Tuning an antibody against a Flavobacterium HEPN domain protein

The target, a HEPN domain-containing protein: MEKFREAIIILFASYEIKYSLEKGRSKDKTEHFVFVQSFLQEFEENLESFAQKYFKDNNFSPEAMAEGKRYMEKIIEKLASKV

The starting antibody Fv: VH: EVQLVESGGDLVKPGGSLKLSCAASRFFFRVWNNSWVRQTPDKRLEWVATIRARDGEKYYPDSVKGRFTISRDNAKNTLYLQMSSLRSEDTAMYYCARDFYNIPNYWGQGTSVTVSS VL: DVVMTQTPLSLPVSLGDQASISCRSSQSLLDSDGSNDLHWYLQKPGQSPKVLMYKALARRSGVSDRFSGSGSGTDFTLKISRVEAEDLGVYFCSQTLQYPLTFGAGTKLELK

Predicted starting complex, target first:
Amino acid sequence: MEKFREAIIILFASYEIKYSLEKGRSKDKTEHFVFVQSFLQEFEENLESFAQKYFKDNNFSPEAMAEGKRYMEKIIEKLASKV
Amino acid sequence: EVQLVESGGDLVKPGGSLKLSCAASRFFFRVWNNSWVRQTPDKRLEWVATIRARDGEKYYPDSVKGRFTISRDNAKNTLYLQMSSLRSEDTAMYYCARDFYNIPNYWGQGTSVTVSS
Amino acid sequence: DVVMTQTPLSLPVSLGDQASISCRSSQSLLDSDGSNDLHWYLQKPGQSPKVLMYKALARRSGVSDRFSGSGSGTDFTLKISRVEAEDLGVYFCSQTLQYPLTFGAGTKLELK
């Protein structure tokens, strides 16, 4: 579980950097709204893809998968609050 | 891709009750706000309920307040609409949605509810 | 309640035509952040509605640039520069500024 959380934090940090580099491309608040929708959707998809592979490769129990999902939910909420 | 599948629509008599379900196919369905929107036989769209992800707060228009309850089960990735004291004007196709900032941006295919004698 | 009025209710077109759909709200949809809480949906035949435009002006990712939105406050317009068969269906505007969330009655874009 700890290595899983470390990998998720690395992915989160990479998206924080991506946000900082890309947020200035929006001309106004309306374009920013659409950018944020796509940006958060991409992050969610990458988390899901990573987690499905990680859980399978490391034989996570149902309980460990549920714990990992709860952690990723908090990470998505954290990123959403910053954008 | 987000997928939403509604079920539980039926023919019911006035005054009856019905519980609709909406199964989601993604890990993170609970993170986002959820809504029910209905389309009446004249094809008009009417918002029915929203549940806020942050705190579980629930919102309804006056037309259904006190009769309908939105809820969800995070473990099952399922949204519910409990309907009671049904009236003929509740006849509609019921869609569930995953929202982006109160904007339903992923919709299911709908489940049909008919309230008739 | 915020009343949303769409015109026309039916818009017959030929493929390749320009189309214009109007939505008017009974009160301003301008939010405190300077954006308008007006959104456009397309419901194709046999399908559920899908978001087309956010905040009056911004296309959802993957929506053709043939679609453009304009307006502020109470008067909004959706334009299609060249109508294609995939654009046919019913267009709804909606507002999310205040509860209850409300929709226009729809504009049916259909072939002549």
């Amino acid at each position: 579980m700890e290595k899983f959380r470390e990998a998720i934090i690395i992915l989160f940090a990479s998206y924080e950097i991506k946000y900082s580099l890309e947020k200035g491309r929006s001309k106004d608040k309306t374009e920013h709204f659409v950018f944020v929708q796509s940006f958060l959707q991409e992050f969610e998809e990458n988390l899901e893809s990573f987690a499905q592979k990680y859980f399978k490769d490391n034989n996570f129990s149902p309980e460990a998968m549920a714990e990992g999902k709860r952690y990723m939910e908090k990470i998505i909420e954290k990123l959403a609050s910053k954008v | 891709e987000v997928q939403l599948v509604e079920s539980g629509g039926d023919l019911v008599k006035p005054g009856g009750s019905l519980k609709l379900s909406c199964a989601a196919s993604r890990f993170f369905f609970r993170v986002w706000n959820n809504s029910w929107v209905r389309q009446t036989p004249d094809k008009r769209l009417e918002w029915v309920a929203t549940i806020r992800a942050r705190d579980g707060e629930k919102y309804y228009p006056d037309s259904v307040k006190g009769r309908f309850t939105i809820s969800r089960d995070n473990a099952k990735n399922t949204l519910y609409l409990q309907m009671s004291s049904l009236r003929s004007e509740d006849t509609a196709m019921y869609y569930c949605a995953r929202d982006f900032y109160n904007i339903p941006n992923y919709w299911g295919q709908g489940t049909s509810v008919t309230v008739s004698s | 309640d915020v009343v949303m009025t769409q015109t026309p209710l039916s818009l017959p077109v030929s493929l390749g035509d320009q189309a214009s759909i109007s939505c008017r709200s009974s009160q301003s949809l301008l939010d405190s952040d300077g954006s308008n809480d007006l959104h456009w949906y397309l419901q194709k035949p046999g399908q559920s509605p899908k978001v087309l435009m956010y905040k009056a002006l911004a296309r959802r990712s993957g929506v053709s640039d043939r679609f453009s939105g304009s307006g502020s406050g109470t008067d909004f317009t959706l334009k299609i520069s060249r109508v294609e068969a995939e654009d046919l269906g019913v267009y709804f505007c909606s507002q999310t500024l205040q509860y209850p969330l409300t929709f226009g009655a729809g504009t049916k874009l259909e072939l002549k």

The site is largely helical. VH CDR-H1 lies along target Glu44, Leu47, Glu48, Met72 and Ile76, while CDR-H3 and VL gather around target Phe33. Antibody residues are marked VH or VL and numbered sequentially along each chain. Every structure and binding effect here is computed, not measured, and could be mistaken. Each round starts from the parent, the best design so far.

Problem: With VH Phe28Leu, VH Phe100Trp and VL Leu57Gln, would you expect stronger or weaker binding?

Solution: Much weaker, by prediction. In the parent, VH Phe28 lies against target Glu44, Leu47, Glu48, Met72 and Ile76, and VH Phe100 against target Phe33, Val36 and Gln37. The variant has no reliable pose, but resizing both rings may spoil their fit.

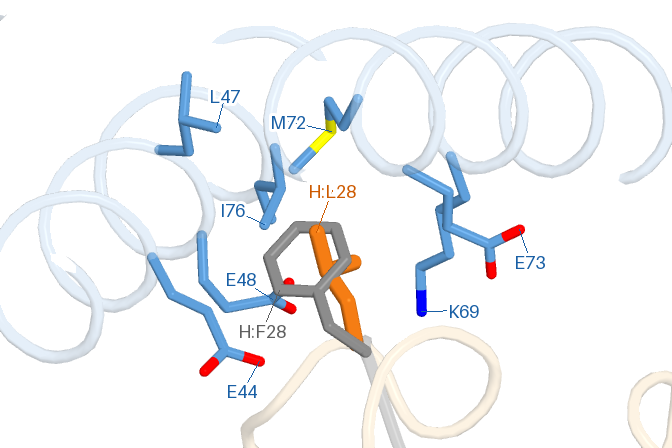
VH Phe28Leu near target Leu47, Met72 and Ile76, with old side chains gray, new ones orange and target residues blue. The close-ups each come from a single predicted structure, whose polar contacts are dashed; some don't hold up in repeat predictions, and the text doesn't count them.

Problem: Is the variant with VH Phe27Ile, Phe28Tyr and Tyr101Phe plus VL Ser61Asn a poorer binder than the parent?

Solution: Yes, it is predicted to be poorer. VH Phe27 had rested on target Glu48 and Gln52, and VH Tyr101 on target Phe33. The new placement is uncertain; a hydroxyl at VH 28 may suit its partly oily surroundings badly.

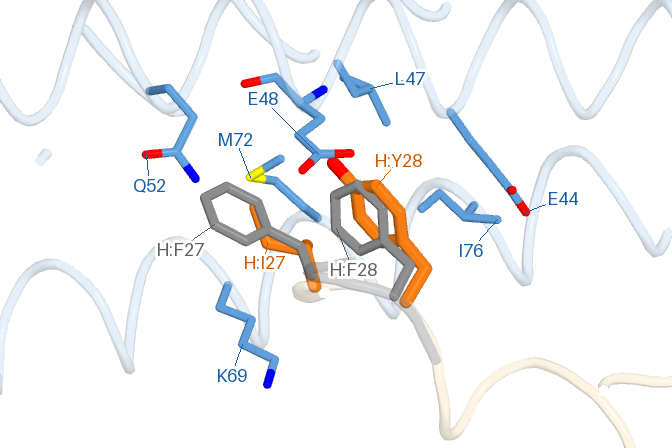
VH Phe28Tyr and Phe27Ile near target Leu47, Glu48 and Gln52.

Problem: What do VH Phe100Tyr and Tyr106Phe with VL Ser35Asp and Lys55Arg do to affinity?

Solution: They sharply reduce predicted affinity. VH 106 gives up the hydroxyl available for its hydrogen bond to target Gln41, while VH 100 and VL 55 both border target Phe33. Without a trustworthy pose, the cause stays open.

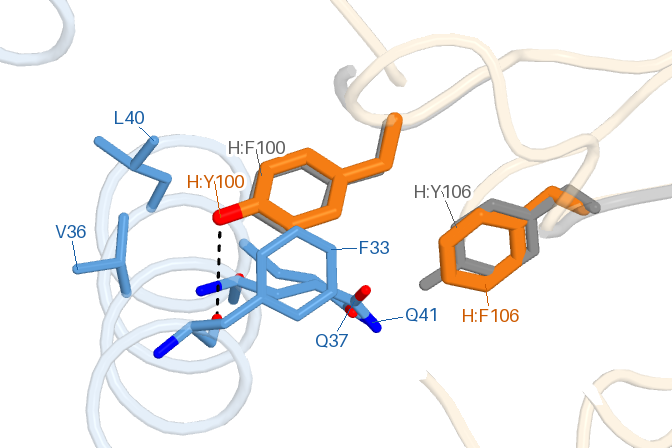
VH Phe100Tyr and Tyr106Phe near target Phe33, Gln37 and Gln41.

Problem: Does binding improve with VH Phe27Tyr, Arg30Ser and Ile103Val?

Solution: Yes, modelled binding improves, and this becomes the parent. VH Tyr27 keeps the backbone hydrogen bond to target Lys69 and now packs against it, in place of Gln52. VH Ser30 hydrogen-bonds to target Glu73, which arginine only grazed. These gains may outweigh VH Val103's looser contact with target Phe33.

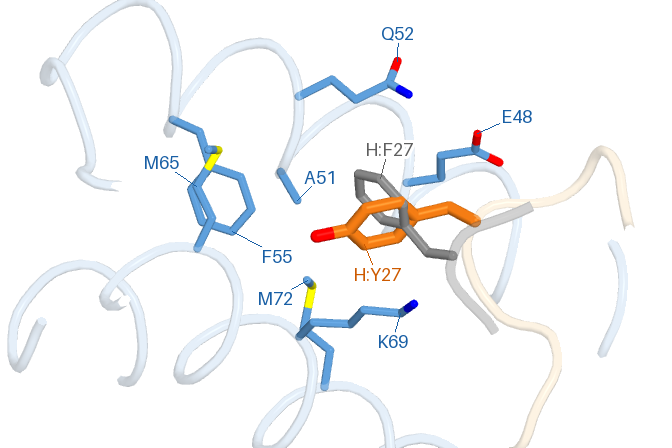
VH Phe27Tyr near target Glu48, Gln52 and Lys69.

Problem: What is the binding outcome of VH Phe29Thr, Trp32Arg and Glu57Lys?

Solution: A large predicted reduction. Only VH Trp32 had steady contacts, with target Leu40 and Glu44. No dependable pose emerges, and the other swaps could act indirectly through loop shape.

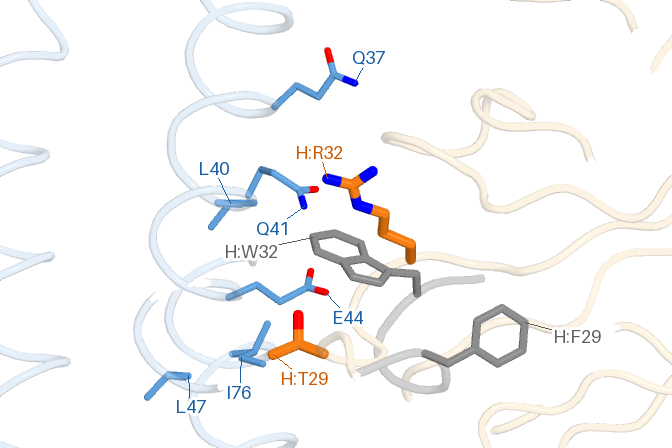
VH Trp32Arg and Phe29Thr, overlaid on the parent's pose, near target Leu40 and Glu44.

Problem: Would VH Arg26Tyr, Arg98Ile and Phe100Tyr make a stronger or weaker binder?

Solution: A weaker one, as modelled. The VH arginines' salt bridges to target Glu48 and Glu44 vanish. Both new tyrosines hydrogen-bond to target Glu44, but VH Tyr100 leaves target Phe33 and Val36. Neutral hydrogen bonds seem poor payment for lost charge pairing and packing.

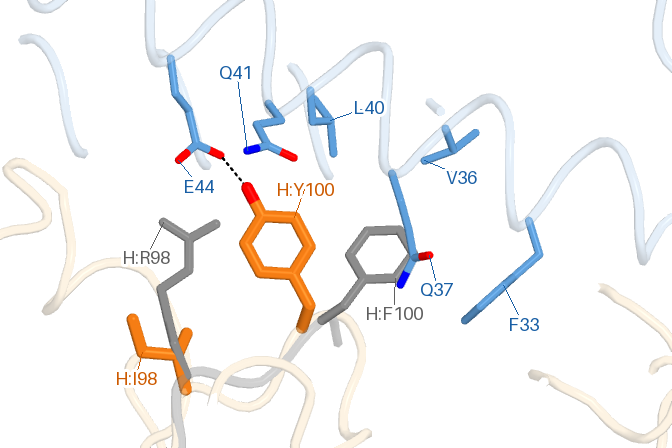
VH Phe100Tyr and Arg98Ile near target Phe33, Val36 and Glu44.

Problem: Do VH Ser30Arg and Trp32Arg with VL Leu57Ser and Ala58Gly give a poorer binder?

Solution: No, a better one by prediction, and our new parent. VH Arg32 trades tryptophan's Leu40 packing and Glu44 hydrogen bond for a salt bridge to target Glu44, and VH Arg26 gains one to target Glu45. Positive charge plausibly suits this acidic stretch, although the other swapped residues only brush the target. Trp32Arg also appeared in round five, so its companions evidently matter.

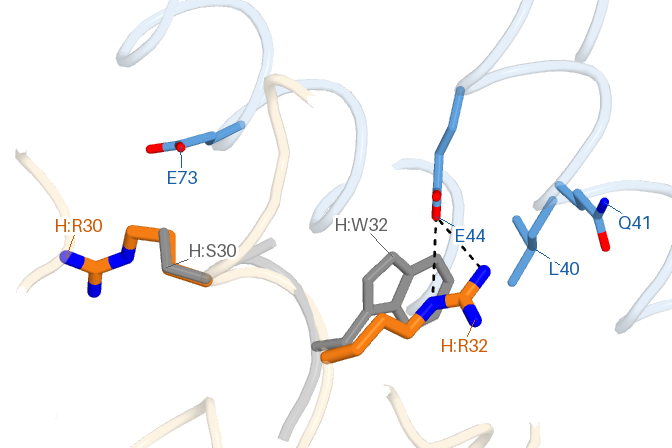
VH Trp32Arg and Ser30Arg near target Glu44 and Glu73.

Problem: How do VH Asn34Met, Tyr101Arg and Asn102Leu with VL Leu30Val affect affinity?

Solution: They raise predicted affinity, and all carry forward. VH Arg101 still lies on target Phe33 and adds a hydrogen bond to the backbone of target Val83; arginine's long stem can pack while its tip bonds. The other three make no steady contact, yet may contribute. Elsewhere, VH Val31 gains target Glu77, while VH Arg98 loses its salt bridge.

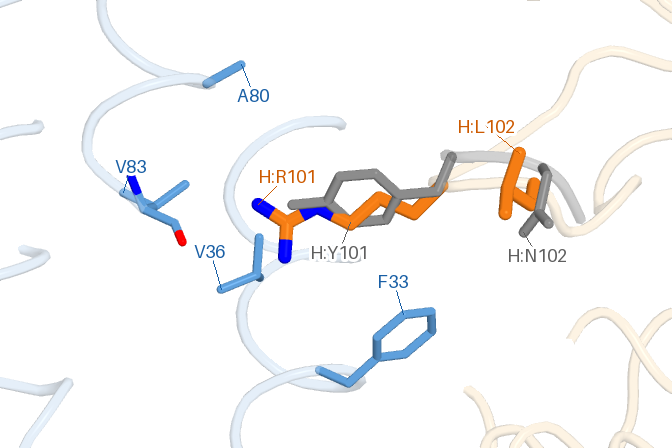
VH Tyr101Arg and Asn102Leu near target Phe33 and Val83.

Problem: Compared with the parent, do VH Tyr27Phe and Phe100Val with VL Asp33Ala and Ser57Arg improve binding?

Solution: No, computed binding declines steeply. Small VH Val100 keeps target Gln37 but loses Phe33 and Val36, and VH Arg26 and Phe27 lose their contacts. A new salt bridge from VL Arg57 to target Asp28 apparently cannot compensate.

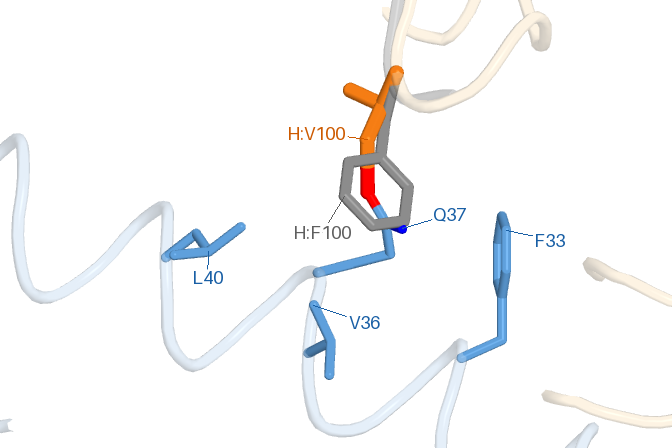
VH Phe100Val near target Phe33, Val36 and Gln37.

Problem: What comes of VH Arg26Tyr and Tyr106Trp with VL Ser57Thr and Gly58Asp?

Solution: No meaningful predicted shift, so the parent stays. VL Thr57 and Asp58, at positions that were barely engaged, hydrogen-bond to target Thr30 and the Glu31 backbone. VH 26 loses both salt bridges, so gains and losses may cancel.

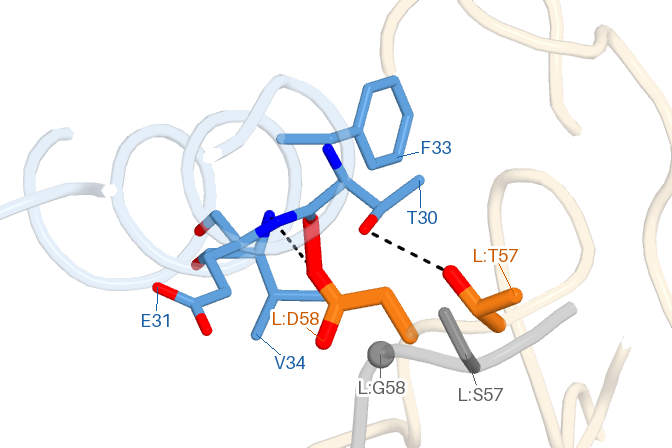
VL Gly58Asp and Ser57Thr near target Thr30, Glu31 and Val34.

Problem: With VH Phe28Tyr, VH Phe100Leu and VL Arg59Asn, would you call the binder stronger or weaker?

Solution: Far weaker, by prediction. VL Arg59 only skimmed target Val34, so suspicion falls on the two well-packed VH phenylalanines, though the pose is too uncertain to check.

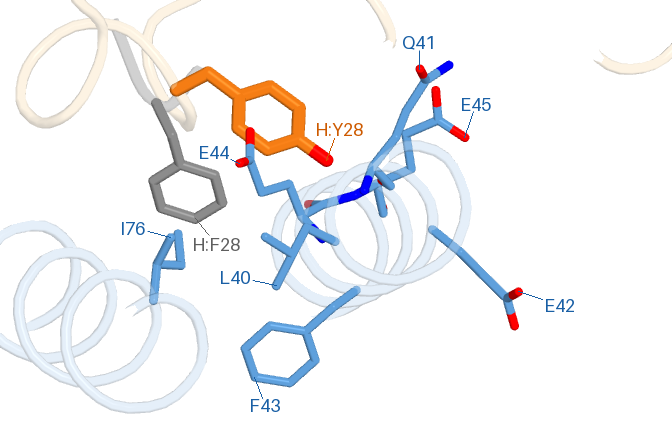
VH Phe28Tyr, overlaid on the parent's pose, near target Leu40, Glu44 and Ile76.

Problem: Is the VH Tyr27Phe, Lys58Thr and Arg101Tyr variant a poorer binder?

Solution: No, it is predicted to be about equivalent, and the parent stays. VH Phe27 lets go of target Lys69, VH Tyr101 keeps target Phe33 without the Val83 bond, and VH Arg26 loses its salt bridges. New packing by VH Phe28 on target Lys69 and Glu73 may make up the difference.

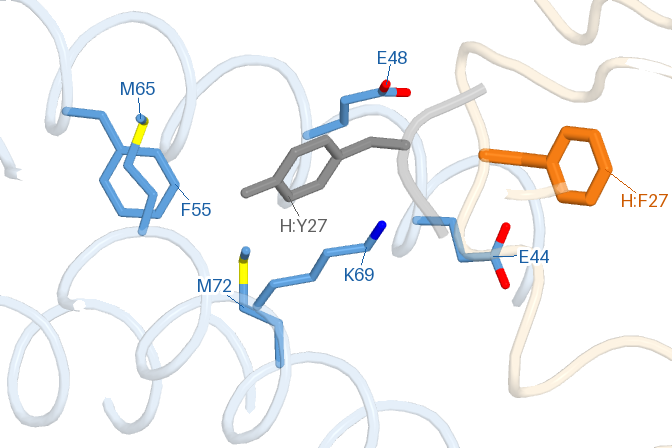
VH Tyr27Phe near target Glu44, Glu48 and Lys69.

Problem: What does VH Phe28Leu with VL Asp33Val and Arg60Gly do to affinity?

Solution: It reduces predicted affinity. VH Leu28 abandons the ring's whole patch and merely grazes target Glu73, suggesting that oiliness without the ring's size and shape is insufficient. VL Val33 trades packing on target Lys29 for a backbone hydrogen bond.

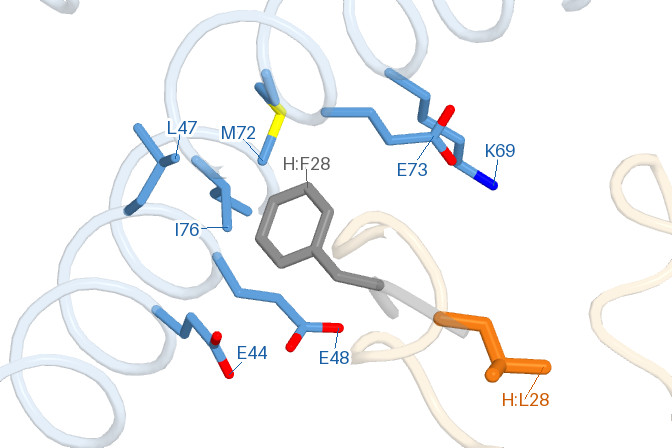
VH Phe28Leu near target Leu47, Met72, Glu73 and Ile76.

Problem: Does the version with VH Phe100Asn and VL Tyr54Asn, Lys55Leu and Ser61Tyr bind better?

Solution: No, modelled binding falls a long way. VH Asn100 loses target Phe33 and Val36, VL Asn54 loses target Val34 and Gln37, and VL Leu55 lacks the backbone bond to target Thr30. Small polar side chains probably cover this oily surface poorly.

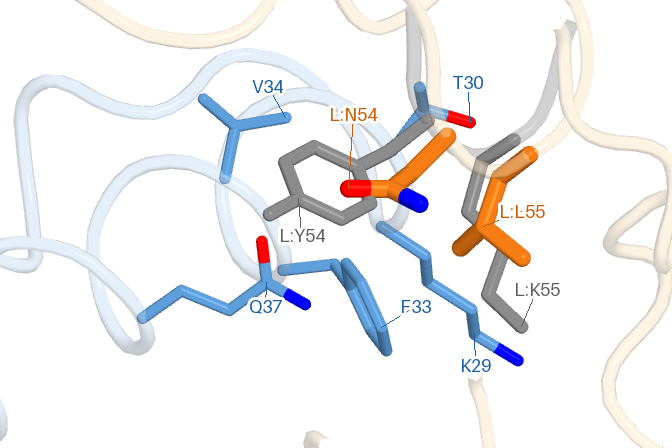
VL Tyr54Asn and Lys55Leu near target Thr30, Phe33 and Val34.

Problem: What is the outcome of VH Arg26Pro, Phe100Leu and Asn105Ile with VL Tyr54His?

Solution: A predicted reduction. VH Pro26 cannot form salt bridges, and VH Leu100 holds only target Gln37. VL His54 hydrogen-bonds to that glutamine but releases target Val34. Charge pairing and packing both suffer, and either could be responsible.

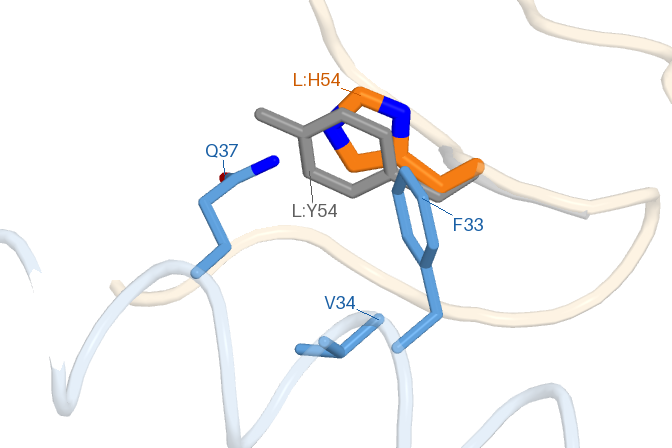
VL Tyr54His near target Phe33, Val34 and Gln37.

Problem: Would VH Tyr27Phe, VH Arg32Trp and VL Gly58Ala strengthen or weaken binding?

Solution: Neither; the prediction is comparable, and the parent stays. VH Trp32 replaces the salt bridge to target Glu44 with packing and a hydrogen bond, while VL Ala58 settles on target Thr30 and Val34. That may offset the contacts again lost at VH 26 and 27.

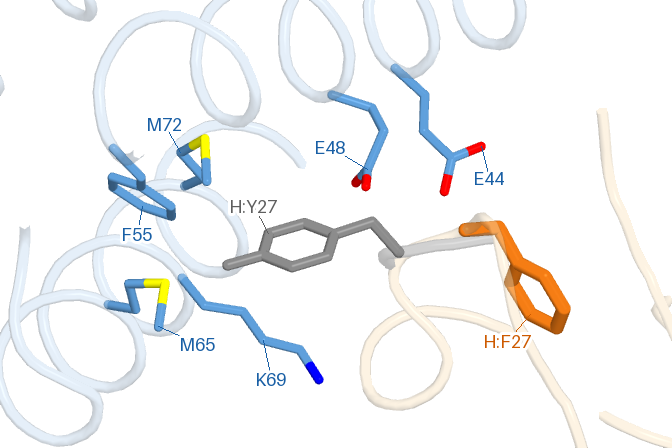
VH Tyr27Phe near target Glu44, Glu48 and Lys69.

Problem: Do VH Phe100Trp, VH Arg101Tyr and VL Arg59Tyr give a poorer binder?

Solution: Yes, a much poorer one by prediction. VH Trp100 keeps phenylalanine's partners and adds target Leu40, while VH Tyr101 drops the bond to target Val83, a loss tolerated in round twelve. The contacts do not explain so large a fall.

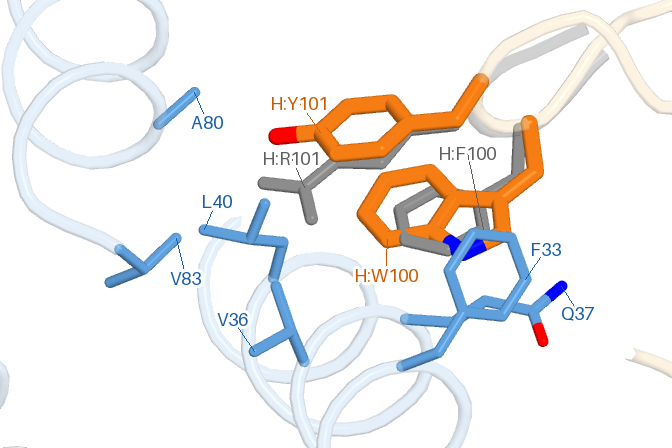
VH Phe100Trp and Arg101Tyr near target Phe33, Leu40 and Val83.

The best design overall comes from round eight and is predicted to bind far better than the start: VH: EVQLVESGGDLVKPGGSLKLSCAASRYFFRVRNMSWVRQTPDKRLEWVATIRARDGEKYYPDSVKGRFTISRDNAKNTLYLQMSSLRSEDTAMYYCARDFRLVPNYWGQGTSVTVSS VL: DVVMTQTPLSLPVSLGDQASISCRSSQSLVDSDGSNDLHWYLQKPGQSPKVLMYKASGRRSGVSDRFSGSGSGTDFTLKISRVEAEDLGVYFCSQTLQYPLTFGAGTKLELK

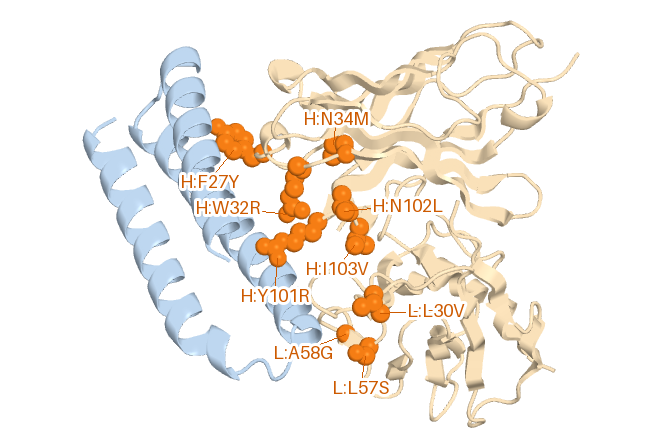
The final complex, with the target pale blue, the binder pale orange and side chains that differ from the start as orange spheres.

What does this target want? The predictions favor phenylalanine at VH 28, against target Leu47, Met72 and Ile76, and at VH 100, against target Phe33, Val36 and Gln37. Every variant replacing either fares worse, though always alongside other swaps. Around target Phe33, they also favor VL Tyr54, VL Lys55 and a side chain at VH 101 that can pack, such as arginine or tyrosine.

Arginines at VH 26, 30 and 32 pair with target Glu45 and Glu48, Glu73, and Glu44 respectively, and VH Tyr27 holds target Lys69, but these positions appear more negotiable. Avoid shrinking, enlarging or adding polarity to the two phenylalanines, and do not expect extra polar contacts elsewhere to repay their lost packing.